# Designing a minibinder against a PIG-L deacetylase family protein

The target is a PIG-L deacetylase family protein from Klebsiella pneumoniae.

Target sequence: MKKWLIISPHADDAELGCGGAMSRAVENDIEVHIAVVTIKGEWHVRNGIYVSSETRKKELTNAMLEAGATLHIINKINDNEDFDLCSSSKSRCVNAIDLLIENIKPDIIFIPVPSFHQEHKWVYECSIAATRTTKNADSPKSVIAYEYPPAGWGDSGS

Starting binder: GPVYDVYIDQYRDADGRIVFDVDVYDPNGESVKRLTFLRPTADQMFETARKMFGRIRVVRYRVHN

Co-folded model of the target and the binder:
């Protein structure tokens, strides 16, 4: 059975980047793993409602279950905690991805395209480091950078 | 099933490695995905695209120096 590992900077990146393709891969007997780098609470400013880190995790877990994928979370951030991913240790993130690659032995790793979003660029750099060709039998055979088209591109309007 | 249109650009990165940029469009002409294959064989690229999208049609394949 082929195994895919998808590195996702945030919870919503996993759903937007690979959602339909993820379900199709599962239908084609691919063992799909999603590693979300950071999950934390979010303010819905319009409603004044805070969605807790635990609620976001539960929503993500349910979405991955529906898609037939296995979820891994690298950083779950407590709701009272300030967290800046880009100031944290890259070596710890690289080691976490290395461990996932070692344990899963994926044939393909999907990584986020380095974009204007600093956390996507940061995660790309960690992921590339974890997949360097100097790693032997556990290195994925293929590395794919993924993105979603910019908002409004190809869109008929709003 | 639906047929996805694929536009492929093959080029070399700064390290001289072959890279494929793959733009995928659904049957309605909407862009659904952009993928960059960083360490593929061409066979791995096509196999992966078929597993992700099912039926594909290569509309354009361009090699850049």
């Amino acid at each position: 059975m082929k195994k895919w590992l998808i590195i996702s900077p945030h919870a919503d990146d996993a759903e937007l980047g690979c959602g339909g393709a993820m379900s199709r891969a599962v239908e084609n007997d691919i063992e799909v793993h999603i590693a979300v780098v950071t999950i934390k609470g979010e303010w819905h400013v319009r409603n004044g409602i805070y969605v807790s880190s635990e609620t976001r995790k539960k929503e993500l877990t349910n979405a991955m279950l529906e898609a037939g994928a296995t979820l891994h979370i690298i950083n779950k951030i407590n709701d009272n905690e300030d967290f800046d991913l880009c100031s944290s240790s890259k070596s710890r993130c690289v080691n976490a991805i290395d461990l996932l690659i070692e344990n899963i032995k994926p044939d393909i790793i999907f990584i986020p395209v380095p974009s204007f979003h600093q956390e996507h660029k940061w995660v790309y750099e960690c992921s590339i480091a974890a997949t360097r060709t100097t790693k032997n039998a556990d290195s994925p055979k293929s590395v794919i950078a993924y993105e979603y088209p910019p908002a409004g591109w190809g869109d008929s309007g709003s | 099933g639906p047929v996805y249109d694929v536009y492929i650009d093959q080029y070399r990165d700064a390290d001289g490695r072959i890279v494929f940029d793959v733009d995928v469009y659904d049957p309605n002409g909407e862009s659904v995905k952009r993928l960059t294959f960083l360490r593929p064989t061409a066979d791995q690229m096509f196999e992966t695209a078929r597993k992700m999208f099912g039926r594909i049609r290569v509309v354009r394949y361009r090699v850049h120096n």

All structures here are computed, and every effect on binding is an estimate drawn from them that no experiment has checked.

## The binder's third strand and helix

Round 1 makes the mutation R34→Y in the binder's third strand, and predicted affinity is lower. A flexible, positive side chain becomes a neutral aromatic one, but neither design can be placed reliably on the target, so contacts cannot explain the difference. The starting design remains the incumbent, the best so far and the basis for the next mutation.

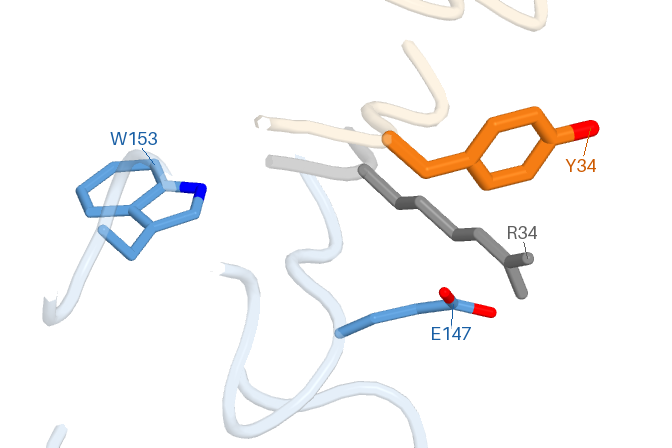
R34→Y near target E147 and W153, with the old side chain in gray, the new one in orange and target residues in blue. The close-ups each come from a single predicted structure, whose polar contacts are dashed; the text follows the consensus of the predictions, so the two can differ.

Round 2 tries F53→H in the binder's helix. The modelled interaction gets weaker. Histidine is smaller and more polar than phenylalanine, but with the binding mode still uncertain, the loss cannot be traced to a contact.

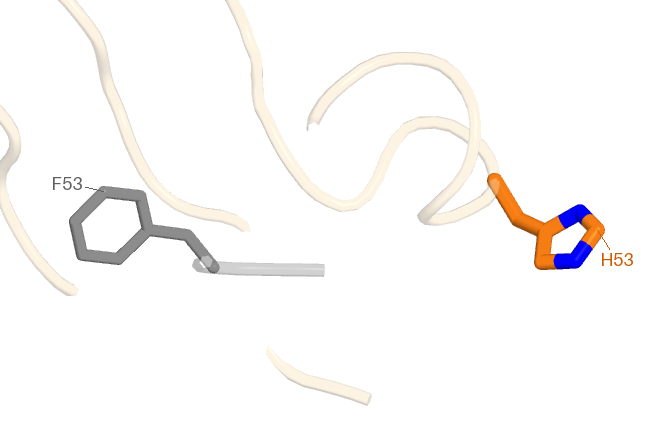
F53→H, with the old binder laid onto the new pose and no target residue close enough to draw.

In round 3, K51→L in the same helix leaves predicted affinity about the same. Whereas the lysine design has no dependable placement, leucine rests against target W4, N28 and I30. These contacts bring no clear gain, so the mutation is not kept.

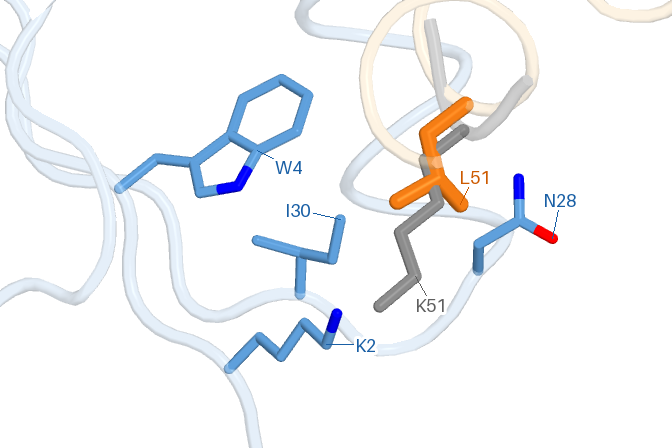
K51→L with target K2, W4, N28 and I30.

With M52→R, the neighbouring helix mutation in round 4, the modelled interaction weakens. A charge replaces a hydrophobic side chain, and neither design docks convincingly enough to show why that matters.

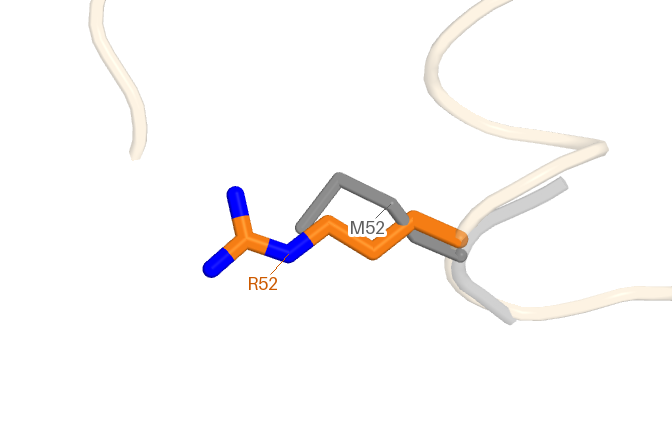
M52→R, with the old binder superimposed on the new pose and no target residue within drawing range.

Round 5 introduces K51→I, and predicted affinity is higher. In place of an uncertain arrangement, isoleucine sits against target W4, A25, N28 and I30, a largely nonpolar patch. Hydrophobicity alone seems insufficient, since leucine gives no gain. Isoleucine branches closer to the backbone and also reaches target A25, which suggests a better fit of shape. This design becomes the incumbent.

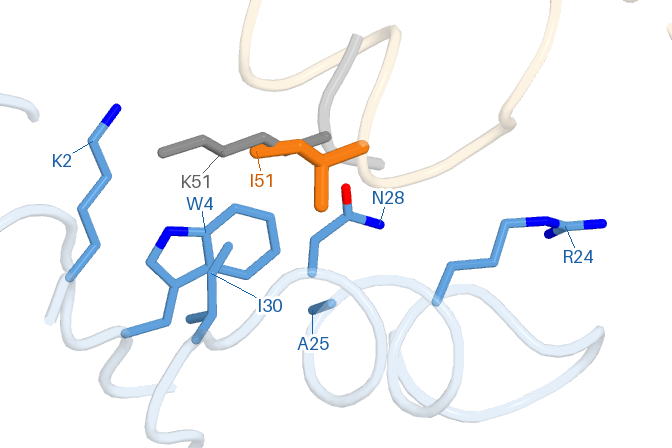
K51→I among target K2, W4, R24, A25, N28 and I30.

## Around the target's I144–P149 segment and R24

Round 6 puts L35→D into the third strand, and the modelled interaction gets weaker. Leucine lies against target I144 and Y146, while the aspartate design has no reliable placement. A short, charged side chain is probably a poor cover for these hydrophobic strand residues, because burying it means stripping away water.

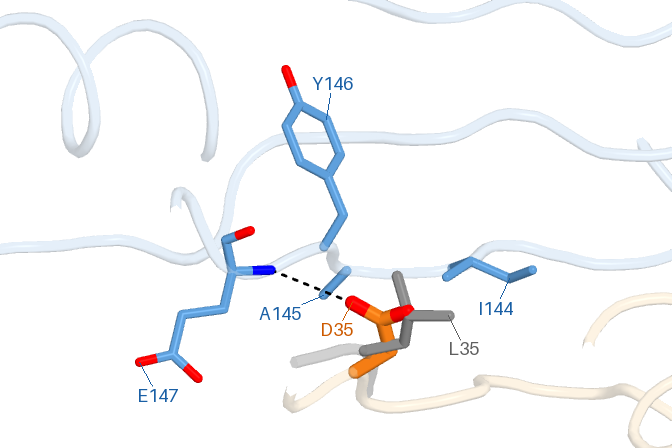
L35→D beside target I144, A145, Y146 and E147.

R34→S, in round 7, makes no clear difference to predicted affinity. Arginine leans on target E147, forms a salt bridge with it and shares a backbone hydrogen bond with it. Serine keeps only the backbone bond, while binder K33 gains a hydrogen bond to the backbone of target G17. Either the salt bridge contributes little or the new bond offsets its loss. The incumbent keeps R34.

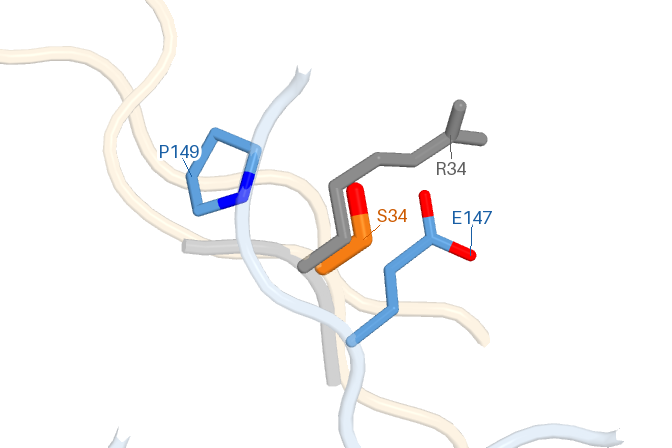
R34→S with target E147 and P149.

Round 8 tests F37→L, farther along the strand, and predicted affinity falls. Phenylalanine contacts target I144, but with leucine the binder's position becomes uncertain. Both side chains are hydrophobic, so the size or flat shape of the ring may be what counts.

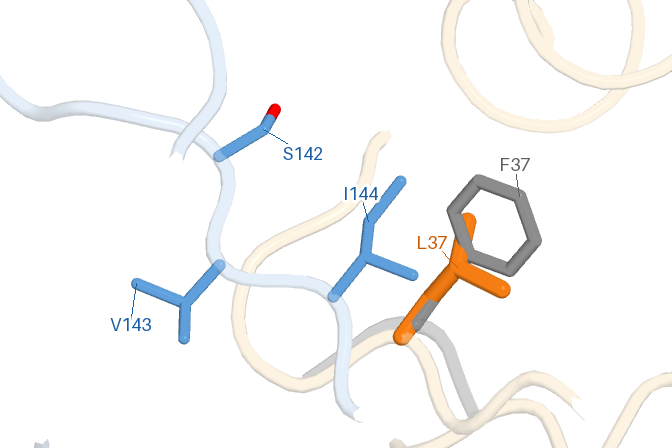
F37→L near target S142, V143 and I144.

In round 9, the loop mutation S31→L leaves the modelled interaction essentially unchanged. Serine sits against target P149, which the larger leucine only grazes. Added hydrophobic surface presumably earns nothing unless it finds a place to fit, and S31 stays.

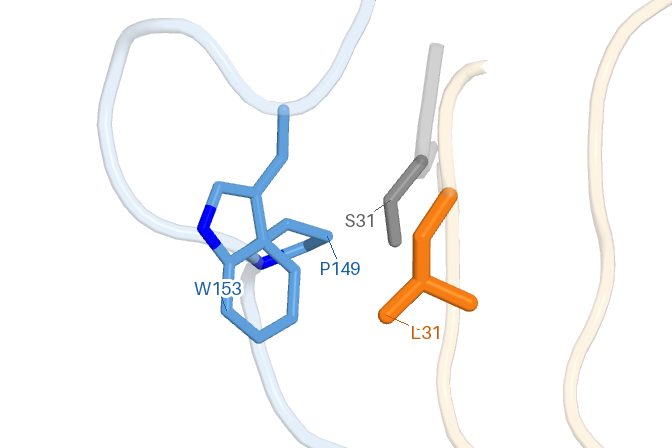
S31→L with target P149 and W153.

Round 10 returns to the helix with F53→E, and predicted affinity is much lower. Phenylalanine only brushes target R24, yet the glutamate design loses its defined binding mode, even though its charge could complement an arginine. So slight a contact does not explain so large a loss. Since histidine also does worse here, F53 may support the binder's own fold.

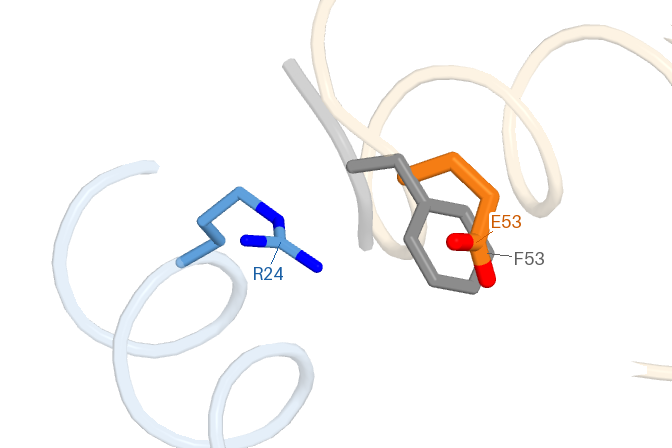
F53→E beside target R24.

Round 11 tries R34→V, and predicted affinity holds about level. Valine gives up the salt bridge to target E147 but still touches that residue and keeps the backbone hydrogen bond. Together with the serine result, this suggests that strand pairing matters more here than charge. The incumbent still carries only K51→I.

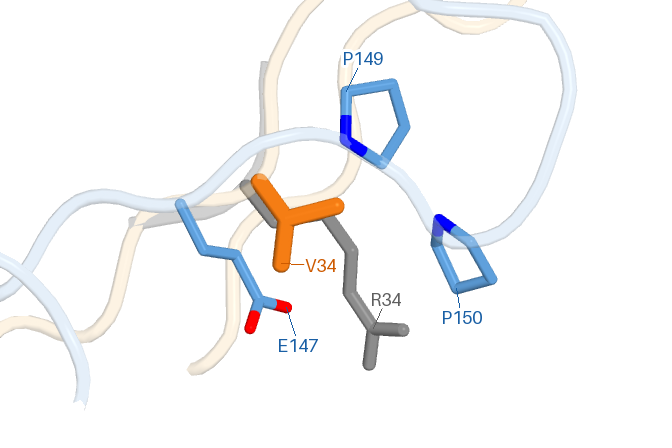
R34→V with target E147, P149 and P150.

## The target surface around I108 and K2

Round 12 makes P40→F in the loop after the third strand. The modelled interaction gets much stronger. Proline has no persistent contact with the target, whereas phenylalanine settles against target I108, S142 and I144. Binder R39 also gains a backbone hydrogen bond to target S142. The ring probably buries hydrophobic surface on the target's strands, and removing proline's constraint may let the loop adjust, though this mutation cannot separate the two effects. The new incumbent carries both P40→F and K51→I.

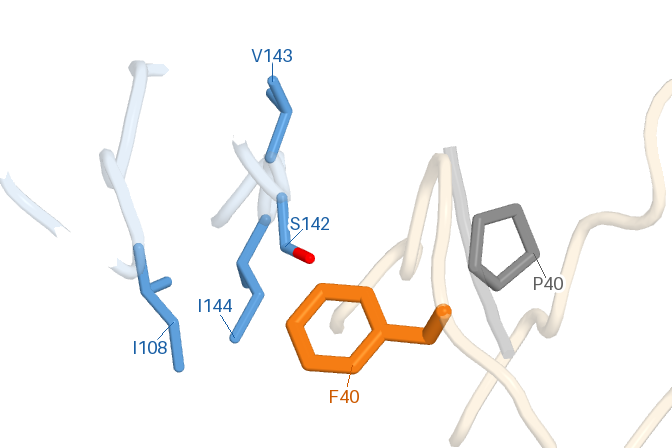
P40→F with target I108, S142, V143 and I144.

After E47→D in the helix, round 13 shows little change in predicted affinity. Glutamate forms a salt bridge with target K2, while the shorter aspartate makes no lasting target contact. The bridge appears to be worth little, as is common for ion pairs that compete with water. E47 is retained.

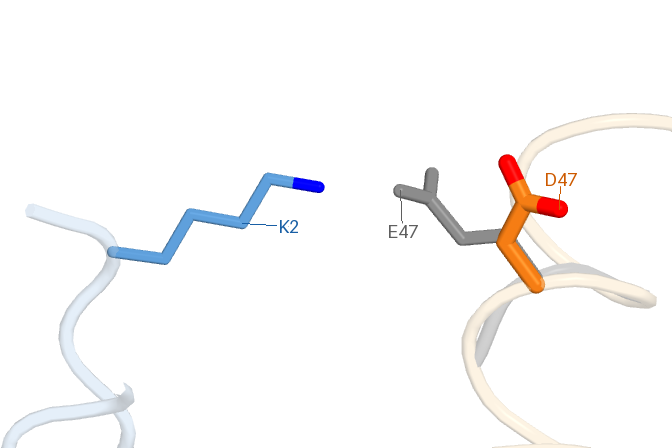
E47→D near target K2.

Round 14 changes the next helix residue, T48→E, and the modelled interaction is weaker. Threonine rests on target W4. Glutamate trades that contact for a salt bridge to target K2 and contact with target I108. The ion pair probably fails to repay the cost of leaving the tryptophan and bringing a charge near nonpolar surface, and the mutation is dropped.

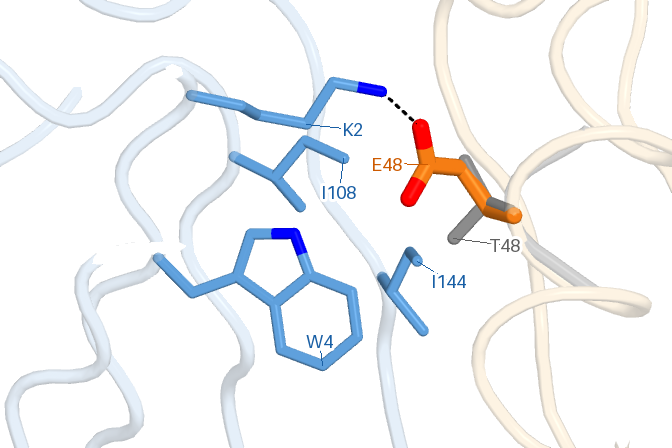
T48→E among target K2, W4, I108 and I144.

## The binder's third strand and the loop at D15

In round 15, K33→R in the third strand gives about the same predicted affinity. Lysine only skims target L16, G17, C18, E147, Y148 and P149. Arginine lies against target G17 and hydrogen-bonds to its backbone, but that bond may merely replace one with water. The incumbent is unchanged.

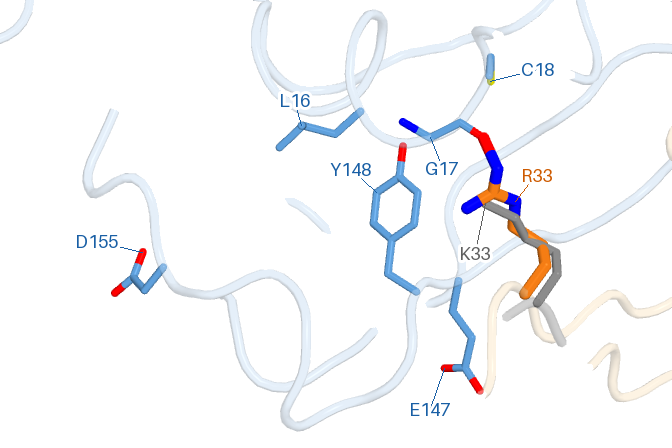
K33→R with target L16, G17, C18, E147, Y148 and D155.

Round 16 places D15→G in a binder loop, and the modelled interaction is neither clearly stronger nor weaker. Neither residue stays in touch with the target, which fits a position outside the interface. D15 remains.

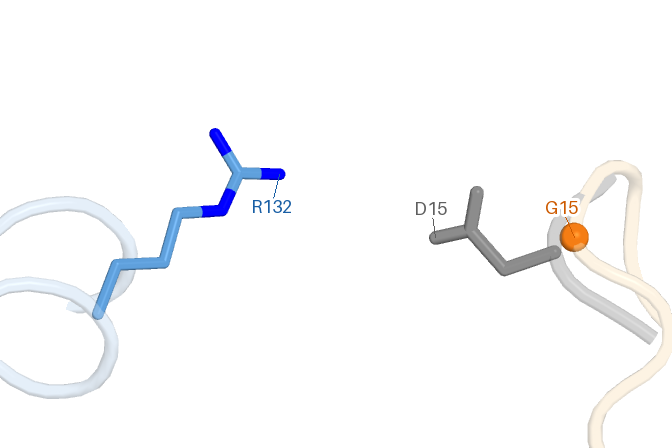
D15→G with target R132.

With K33→M in round 17, predicted affinity rises. Lysine's glancing contacts give way to methionine packed against target Y148. Methionine is similarly long and flexible but uncharged, and its sulfur-containing side chain suits aromatic rings. Since arginine brings no gain, nonpolar packing seems more useful here than a hydrogen bond. K33→M joins the incumbent.

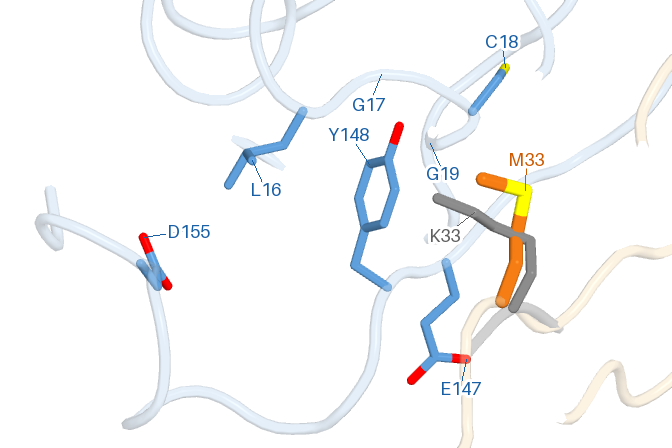
K33→M among target L16, G17, C18, G19, E147, Y148 and D155.

Round 18 tests F37→V, and the modelled interaction becomes much weaker. Valine touches target I144 just as phenylalanine does, so the contact partner alone does not explain the drop. With leucine also falling short, the likely reading is that smaller aliphatic side chains cannot fill the space the ring occupies, whether against the target or within the binder. F37 stays.

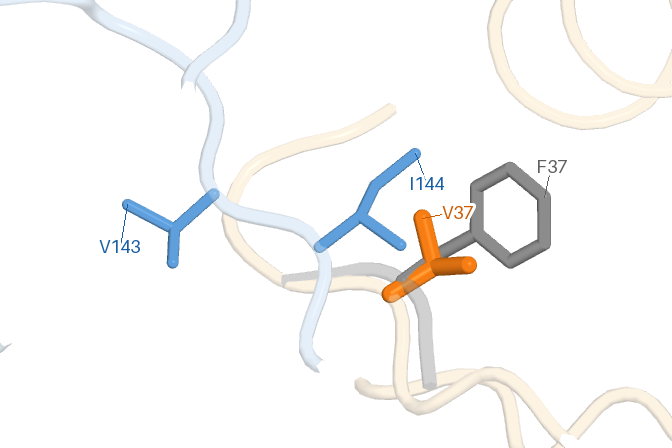
F37→V beside target V143 and I144.

## The interface as a whole

The best design is the incumbent from round 17, carrying K33→M, P40→F and K51→I. Its predicted affinity is much higher than that of the starting design, and its interface is modelled with confidence.

Final binder: GPVYDVYIDQYRDADGRIVFDVDVYDPNGESVMRLTFLRFTADQMFETARIMFGRIRVVRYRVHN

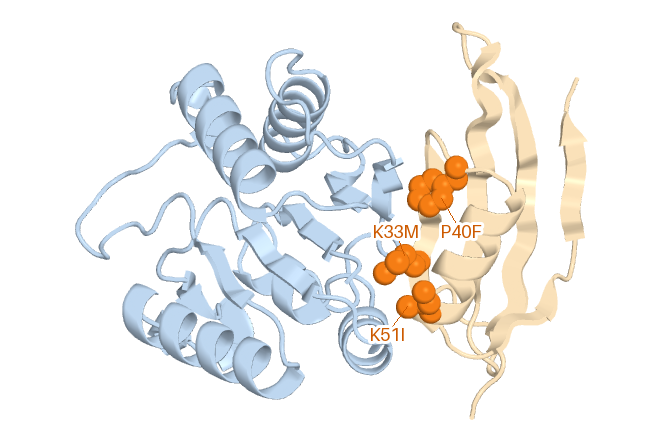
The whole final complex, with the target in pale blue, the binder in pale orange and the side chains that differ from the start as orange spheres.

The predictions favor a binder that pairs a strand with the target's V143–E147 strand. Binder R34, T36 and L38 make backbone hydrogen bonds to target E147, A145 and V143, respectively, and binder R39 continues the bonding to target S142. Hydrophobic side chains are preferred around this pairing: methionine at 33 against target Y148, leucine at 35 against target I144 and Y146, and phenylalanines at 37 and 40 around target I144, the latter also reaching target I108.

The binder's helix covers the patch around target W4. Here the models favor isoleucine over leucine or lysine at 51, threonine over glutamate at 48, and methionine over arginine at 52. In the final complex, binder M52 lies against target W4, A21 and F110 and makes a backbone hydrogen bond to target R24.

The salt bridges from binder positions 34 and 47 each appear dispensable, although tyrosine at 34 is disfavored in the starting design. For higher predicted affinity, preserve the strand pairing and the close nonpolar fit, and avoid acidic residues at 35 and 48, positive charge at 51 and 52, smaller aliphatic side chains at 37, and polar replacements for binder F53.